# Fitting a helical minibinder to titin

How can a pair of helices grip a surface made largely of β-strands? This site on human titin mixes positive and negative side chains with hydroxyl groups, exposed backbone and a little hydrophobic surface. Water already suits most of these groups, so a binder must offer something to replace the water it displaces.

The target sequence: MHHHHHHSSKTTLAARILTKPRSMTVYEGESARFSCDTDGEPVPTVTWLRKGQVLSTSARHQVTTTKYKSTFEISSVQASDEGNYSVVVENSEGKQEAEFTLTIQK

The starting binder, 77 residues long: QERRRREQERRFLQNQIDQFEEMVAIMPRIIREEAREEAGDGPEFERLYEEGMRRFRERFAIRYREYLEARRRLAAQ

Co-folded model of the target and the binder:
């Protein structure tokens, strides 16, 4: 016998950022890494952005997202990488965004 | 250049450690507050709180392994 409704339970949670990425200052040519702890039910999607453009895994970029954390890394940073970034965490129940900065030293 | 790479790795590892510790410090309070907001003083508070703590323990188990690895790597430097 299958019983799907013996009790009521709230199992959804709006997507949220528990710990926001910390801004970094790094030397040109080195790597910058940013991470955030995330929460939500259903498990949220995580989007890293710069100037409104989605940042995804590419030649110099690595995005790694697990159930509870997401990390964005820039390898061999260039002066043009300096500036403001954001991360968006969202699911069907909600969305949250955090901003951070990358500063490059020569 | 090896010195700079090591310094960057130390900063990243320290950030991971700090983020884990921050998360652990705030989650039980958030869980309690959410359970109270939904249940008020009603009988569902305990169930909601325990359900929230169960989810937190699952997250803790995964993130704690990452945290221990970060501490191990930092100490090895």
């Amino acid at each position: 016998m299958h019983h799907h409704h013996h009790h009521s339970s709230k199992t959804t949670l709006a997507a949220r950022i528990l710990t926001k990425p910390r801004s970094m200052t790094v030397y040109e040519g080195e790597s910058a890494r940013f991470s955030c702890d995330t929460d939500g039910e259903p498990v949220p999607t995580v989007t890293w952005l710069r100037k409104g453009q989605v940042l995804s895994t590419s030649a110099r970029h690595q995005v790694t997202t697990t159930k509870y954390k997401s990390t964005f890394e820039i390898s061999s940073v260039q002066a043009s990488d300096e500036g403001n970034y954001s991360v968006v965490v969202e699911n069907s129940e909600g969305k949250q965004e955090a901003e951070f900065t990358l500063t490059i030293q020569k | 250049q090896e010195r700079r790479r090591r310094e960057q790795e130390r900063r990243f590892l320290q950030n991971q450690i700090d983020q884990f510790e921050e998360m652990v410090a705030i989650m039980p309070r958030i869980i309690r507050e959410e359970a109270r907001e939904e249940a008020g003083d009603g009988p569902e508070f305990e169930r909601l709180y325990e359900e929230g703590m169960r989810r937190f323990r699952e997250r803790f188990a995964i993130r704690y392994r990452e945290y221990l690895e970060a501490r191990r790597r930092l100490a090895a430097q």

Every structure and binding outcome here is computed, not measured. Each variant makes one substitution in the incumbent, the best binder so far, and is compared with it.

## 1. Glu22Asp

True or false: Glu22Asp would cost the binder some of its binding.

Result: True, predicted binding falls sharply. In the first helix, Glu22 rests on target Thr19 and forms a salt bridge with target Arg22. Aspartate keeps the charge but may be too short to reach. The model cannot place this variant reliably, so that remains an inference.

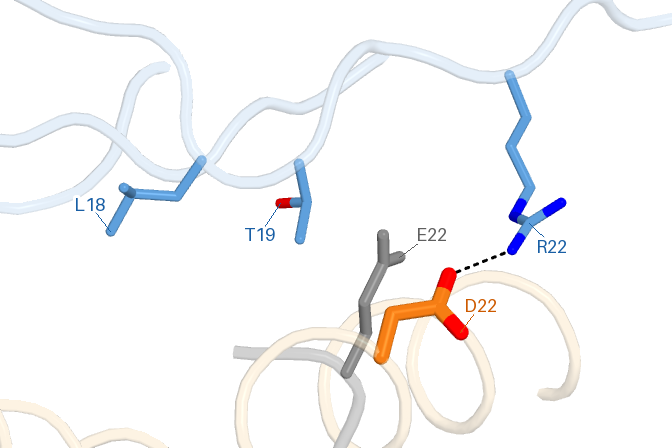
Glu22Asp beside target Leu18, Thr19 and Arg22, with the old side chain gray, the new one orange and target residues blue. Dashes in these pictures mark polar contacts in a single prediction; the description keeps to bonds found in a majority of the models.

## 2. Glu22Lys

Imagine a binder that differs from the incumbent only by Glu22Lys. How would its affinity compare?

Result: Predicted affinity is much lower. Again no dependable binding arrangement emerges. Lysine has length, but presumably turns the attraction to target Arg22 into repulsion.

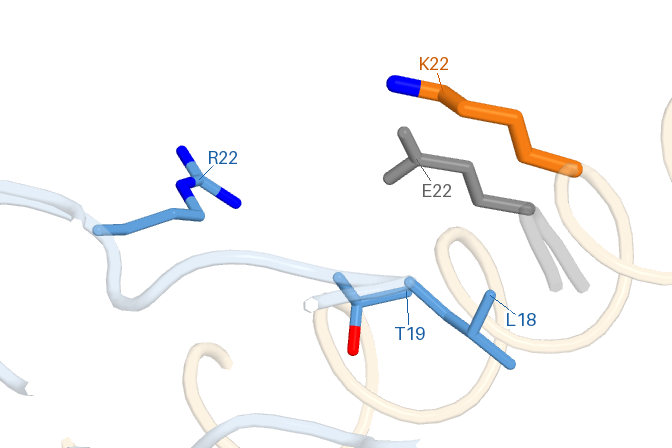
Glu22Lys with target Leu18, Thr19 and Arg22.

## 3. Glu22Leu

Does Glu22Leu weaken binding?

Result: Yes, in the prediction, though less than aspartate or lysine does. Uncharged leucine keeps neither of glutamate's contacts. New links elsewhere, including binder Asn15 to target Arg22 and binder Glu58 to target Lys67, apparently cannot compensate. Glu22 stays.

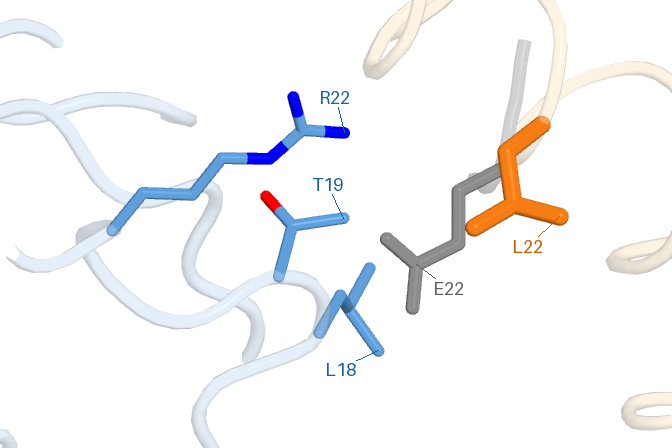
Glu22Leu near target Leu18, Thr19 and Arg22.

## 4. Gln19Glu

Will Gln19Glu let the binder engage titin more strongly?

Result: No, it is predicted to bind less strongly. Gln19, in the first helix, lies against target Thr19 and hydrogen-bonds to the backbone of target Lys20 and Ser35, and to the Ser35 side chain. Glutamate retains only that last bond, plausibly because it lacks the amide's ability to donate hydrogen bonds.

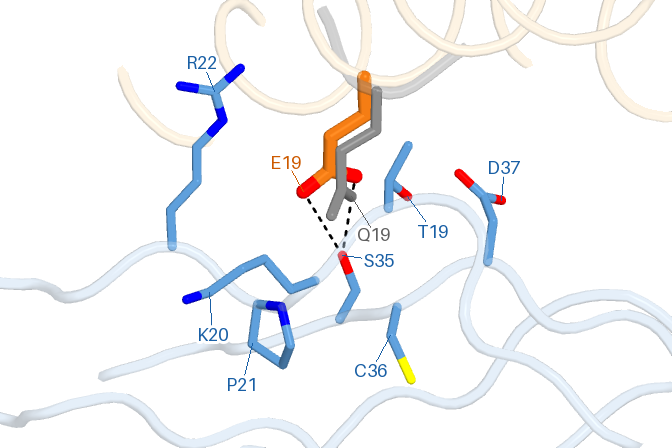
Gln19Glu among target Thr19, Lys20, Arg22 and Ser35.

## 5. Phe12Tyr

Should Phe12Tyr be considered a gain-of-binding variant?

Result: Yes, it gains predicted binding and becomes the incumbent. Either ring packs against target Arg33, a common pairing of aromatic and cationic groups. Further along the first helix, binder Arg5 gains a salt bridge to target Glu30. The contacts show no direct role for the added hydroxyl.

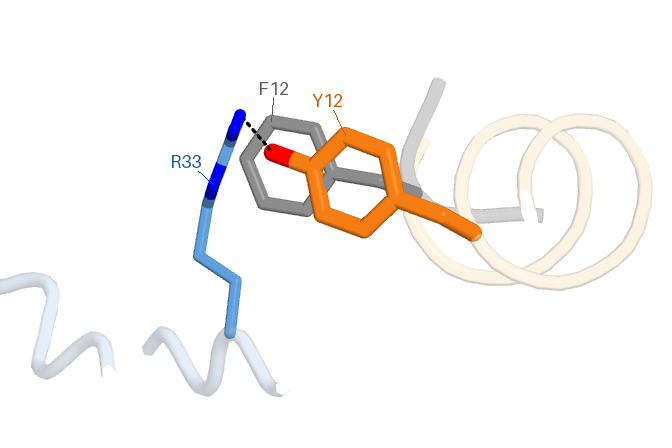
Phe12Tyr beside target Arg33.

## 6. Asn15Glu

Could Asn15Glu give the binder a tighter hold?

Result: No, the modelled hold is far looser. Glutamate preserves this first-helix position's packing on target Arg22 and even adds a salt bridge to it. Elsewhere, binder Gln8 and Gln16 gain hydrogen bonds, while the Arg5 bridge and Gln8's packing on target Val26 disappear. These exchanges do not readily explain so large a loss.

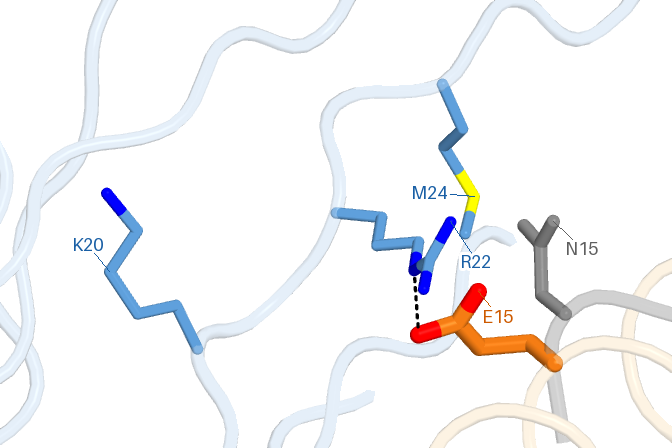
Asn15Glu with target Lys20, Arg22 and Met24.

## 7. Arg5Val

True or false: Arg5Val would cost the binder some binding.

Result: True, predicted binding is lost. Valine cannot make arginine's salt bridge to target Glu30, and binder Gln8 trades packing on target Val26 for a bond to the target's Ser31 backbone. The missing bridge may matter here, as may valine's poor fit in helices.

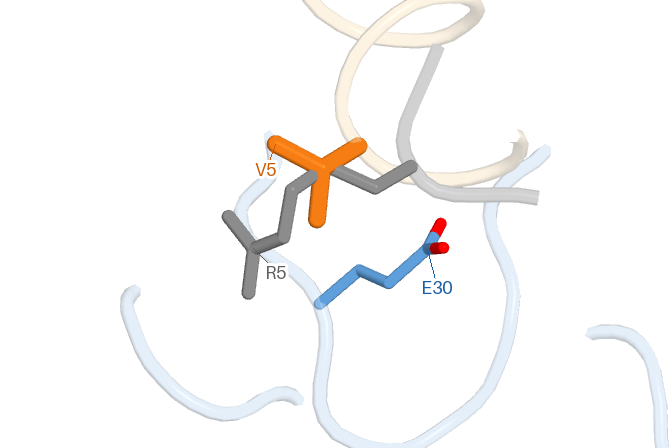
Arg5Val near target Glu30.

## 8. Phe60His

Imagine the incumbent with only Phe60His changed. How would its affinity compare?

Result: Predicted affinity is higher, making this the new incumbent. Phe60, in the second helix, has no consistent contact with titin. Histidine hydrogen-bonds to target Asp39 and packs against target Tyr68, suggesting that a polar ring suits this spot.

The binder also shifts, so other changes may contribute. Its Arg11 replaces Arg5 as the partner of target Glu30, and its Arg55 loses a bridge to target Asp39.

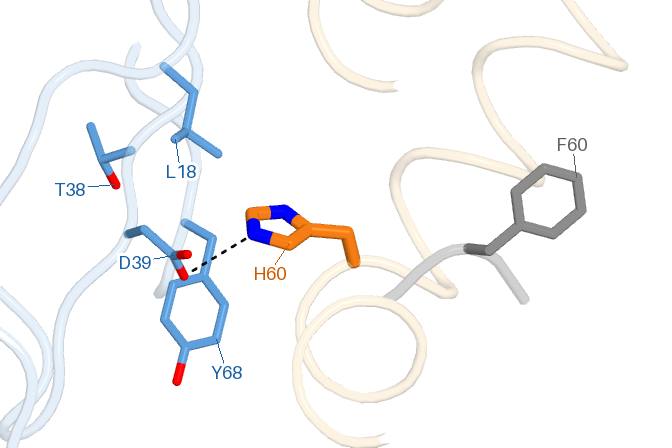
Phe60His with target Leu18, Thr38, Asp39 and Tyr68, the old binder superimposed on the new pose.

## 9. Met23Arg

Does Met23Arg weaken binding?

Result: Yes, severely, according to the model. Met23, in the first helix, lies against target Leu18 and Asp37. Arginine might seem a natural partner for that aspartate, but no trustworthy pose results. A bulky charged group probably fits poorly against the leucine.

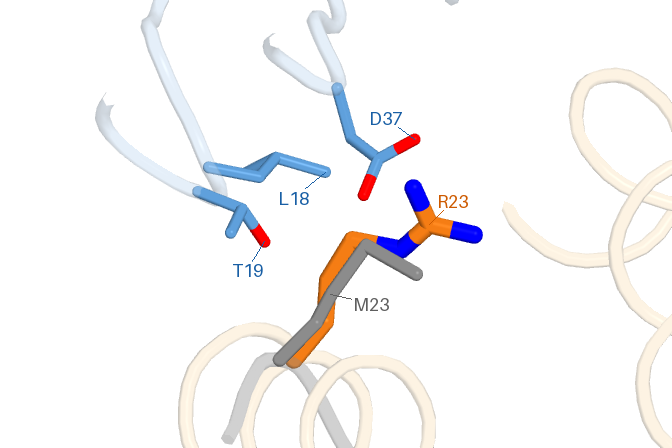
Met23Arg beside target Leu18, Thr19 and Asp37.

## 10. Arg47Gln

Will Arg47Gln let the binder engage titin more strongly?

Result: No, predicted binding is about as strong. Neither residue at this second-helix position makes a lasting contact with titin, so removing the charge seems to matter little. Arg47 stays.

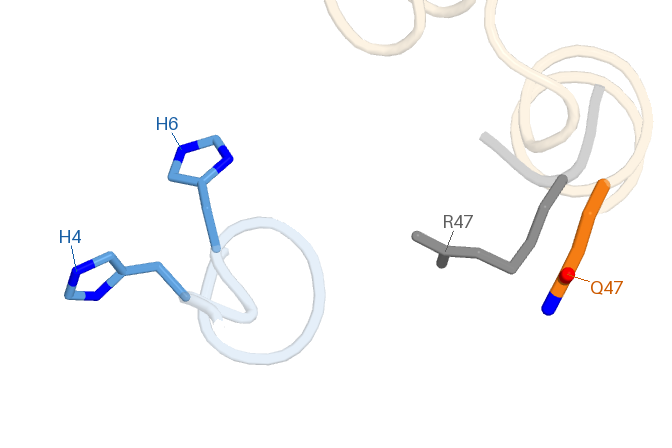
Arg47Gln with target His4 and His6.

## 11. Asn15Ser

Should Asn15Ser count as a gain-of-binding variant?

Result: No, the computed effect is neutral, and Asn15 stays. Asparagine now hydrogen-bonds to target Arg22, whereas the shorter serine makes no regular contact. That bond appears dispensable.

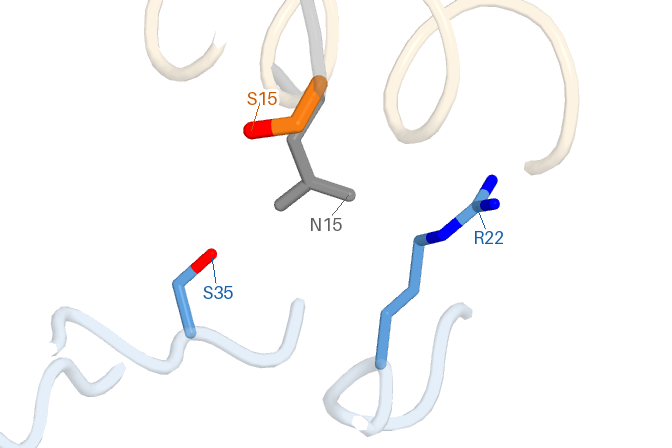
Asn15Ser near target Arg22 and Ser35.

## 12. Ile30Tyr

Could Ile30Tyr tighten the hold?

Result: No, the predicted hold stays similar, and Ile30 remains. Both side chains only graze target Arg16 from the first helix, so the ring adds little. Binder Arg11 loses its bridge to target Glu30 without evident cost.

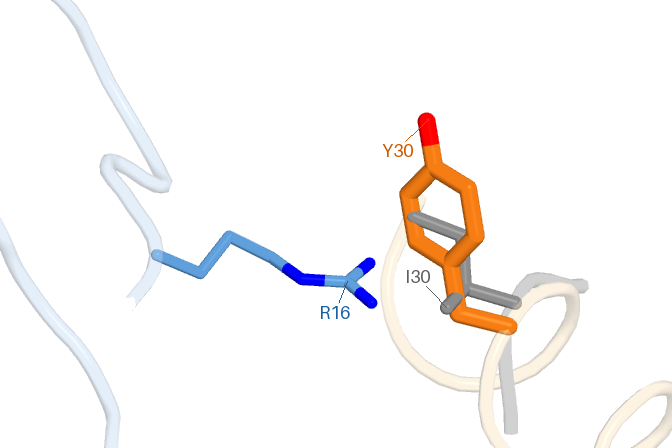
Ile30Tyr beside target Arg16.

## 13. Arg11Ile

True or false: Arg11Ile would cost the binder some binding.

Result: False, predicted binding is retained, though the incumbent stands. Isoleucine gives up the bridge to target Glu30 and just brushes target Met24. Binder Gln8 moves its contacts to target Val26, and binder Gln19 gains packing on target Arg22. This end of the interface seems able to rearrange.

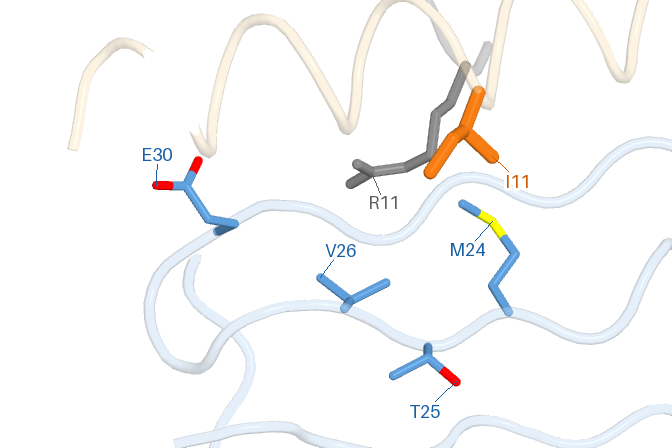
Arg11Ile with target Met24, Thr25, Val26 and Glu30.

## 14. Gln16Lys

Imagine changing only Gln16Lys. How would affinity compare?

Result: Modelled affinity is far lower. Gln16, in the first helix, hydrogen-bonds to target Ser35 and Lys69. With lysine, the binder's placement becomes uncertain. Likely reasons are that lysine cannot accept a hydrogen bond and would repel target Lys69.

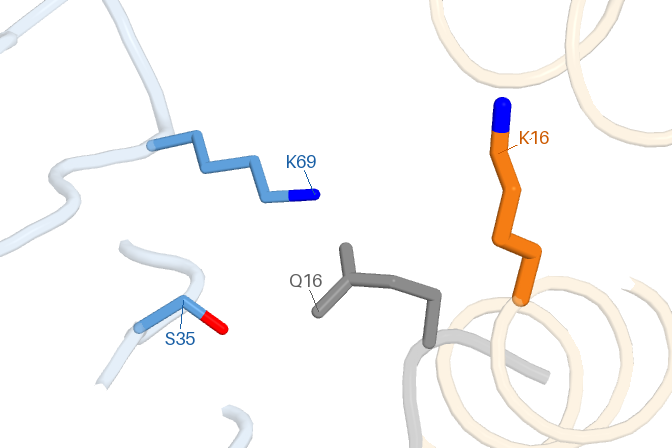
Gln16Lys near target Ser35 and Lys69.

## 15. Phe56Ala

Does Phe56Ala weaken binding?

Result: No, it strengthens predicted binding and becomes the incumbent. Phe56, in the second helix, only skims target Leu18 and Asp39. Alanine has no stable contact, but binder Ile26 now packs against target Leu18. Removing the ring may let the first helix settle closer.

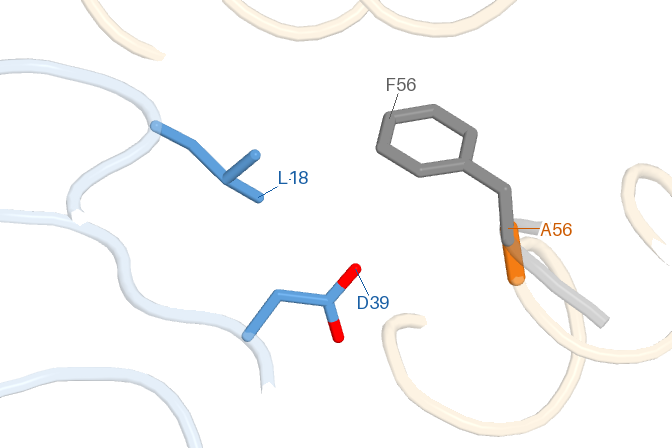
Phe56Ala beside target Leu18 and Asp39.

## 16. Arg59Lys

Will Arg59Lys let the binder engage titin more strongly?

Result: No, much less strongly in the prediction. Lysine keeps arginine's salt bridge to target Asp39 and its packing on target Tyr68. Yet the binder shifts, and neighboring His60 loses its hydrogen bond to that aspartate. Arginine's broad, flat end may hold this arrangement in register.

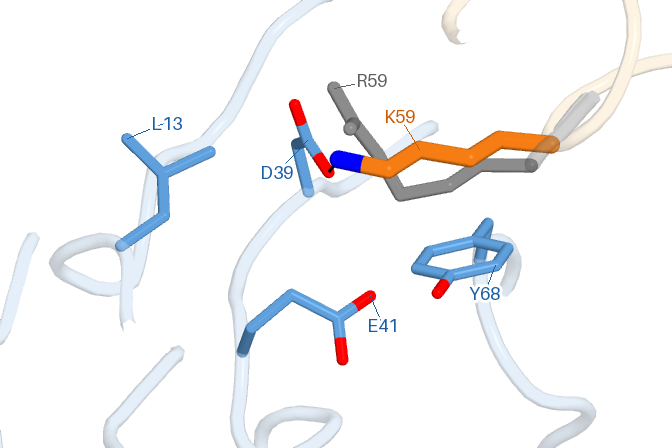
Arg59Lys with target Leu13, Asp39, Glu41 and Tyr68.

## 17. Ile30Met

Should Ile30Met be considered a gain-of-binding variant?

Result: No, it loses predicted binding, and Ile30 stays. Isoleucine now packs on target Arg16, and methionine reaches target Leu18 as well. However, binder Glu22 loses its bridge to target Arg22, which may outweigh the extra packing.

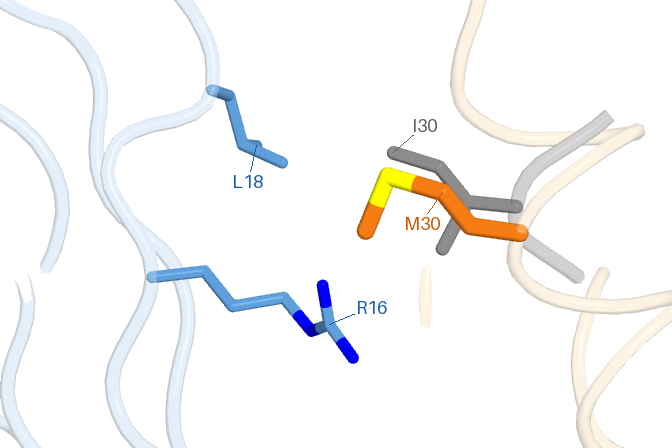
Ile30Met near target Arg16 and Leu18.

## What does this target want?

The best design carries Phe12Tyr + Phe56Ala + Phe60His. It is predicted to bind far better than the start, with a confidently modelled interface.

Its sequence: QERRRREQERRYLQNQIDQFEEMVAIMPRIIREEAREEAGDGPEFERLYEEGMRRARERHAIRYREYLEARRRLAAQ

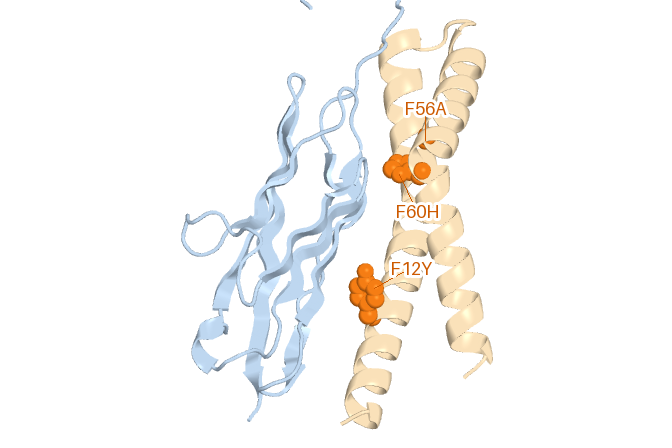
The final complex, with titin pale blue, the binder pale orange and side chains that differ from the start as orange spheres.

On the first helix, the predictions favor neutral amides at Gln16 and Gln19 around target Ser35, a long acidic side chain at Glu22 facing target Arg22, and Tyr12 against target Arg33. Hydrophobic Met23 covers target Leu18, alongside Ile26 and Met27, which were not varied.

On the second helix, they favor Arg59 and His60 against target Asp39 and Tyr68, with a small side chain at 56. The binder's untested Glu9, Arg63 and Glu66 add salt bridges to target Arg33, Asp37 and Lys69, respectively.

Binder positions 11 and 47 tolerate the substitutions tried, as do 15 with serine and 30 with tyrosine. The predictions argue against positive charge at 16, 22 or 23, glutamate at 15 or 19, aspartate or leucine at 22, valine at 5 and methionine at 30. Even a substitution that preserves charge, as in Arg59Lys, can be costly in the model, so the shape of each charged group deserves as much attention as its sign.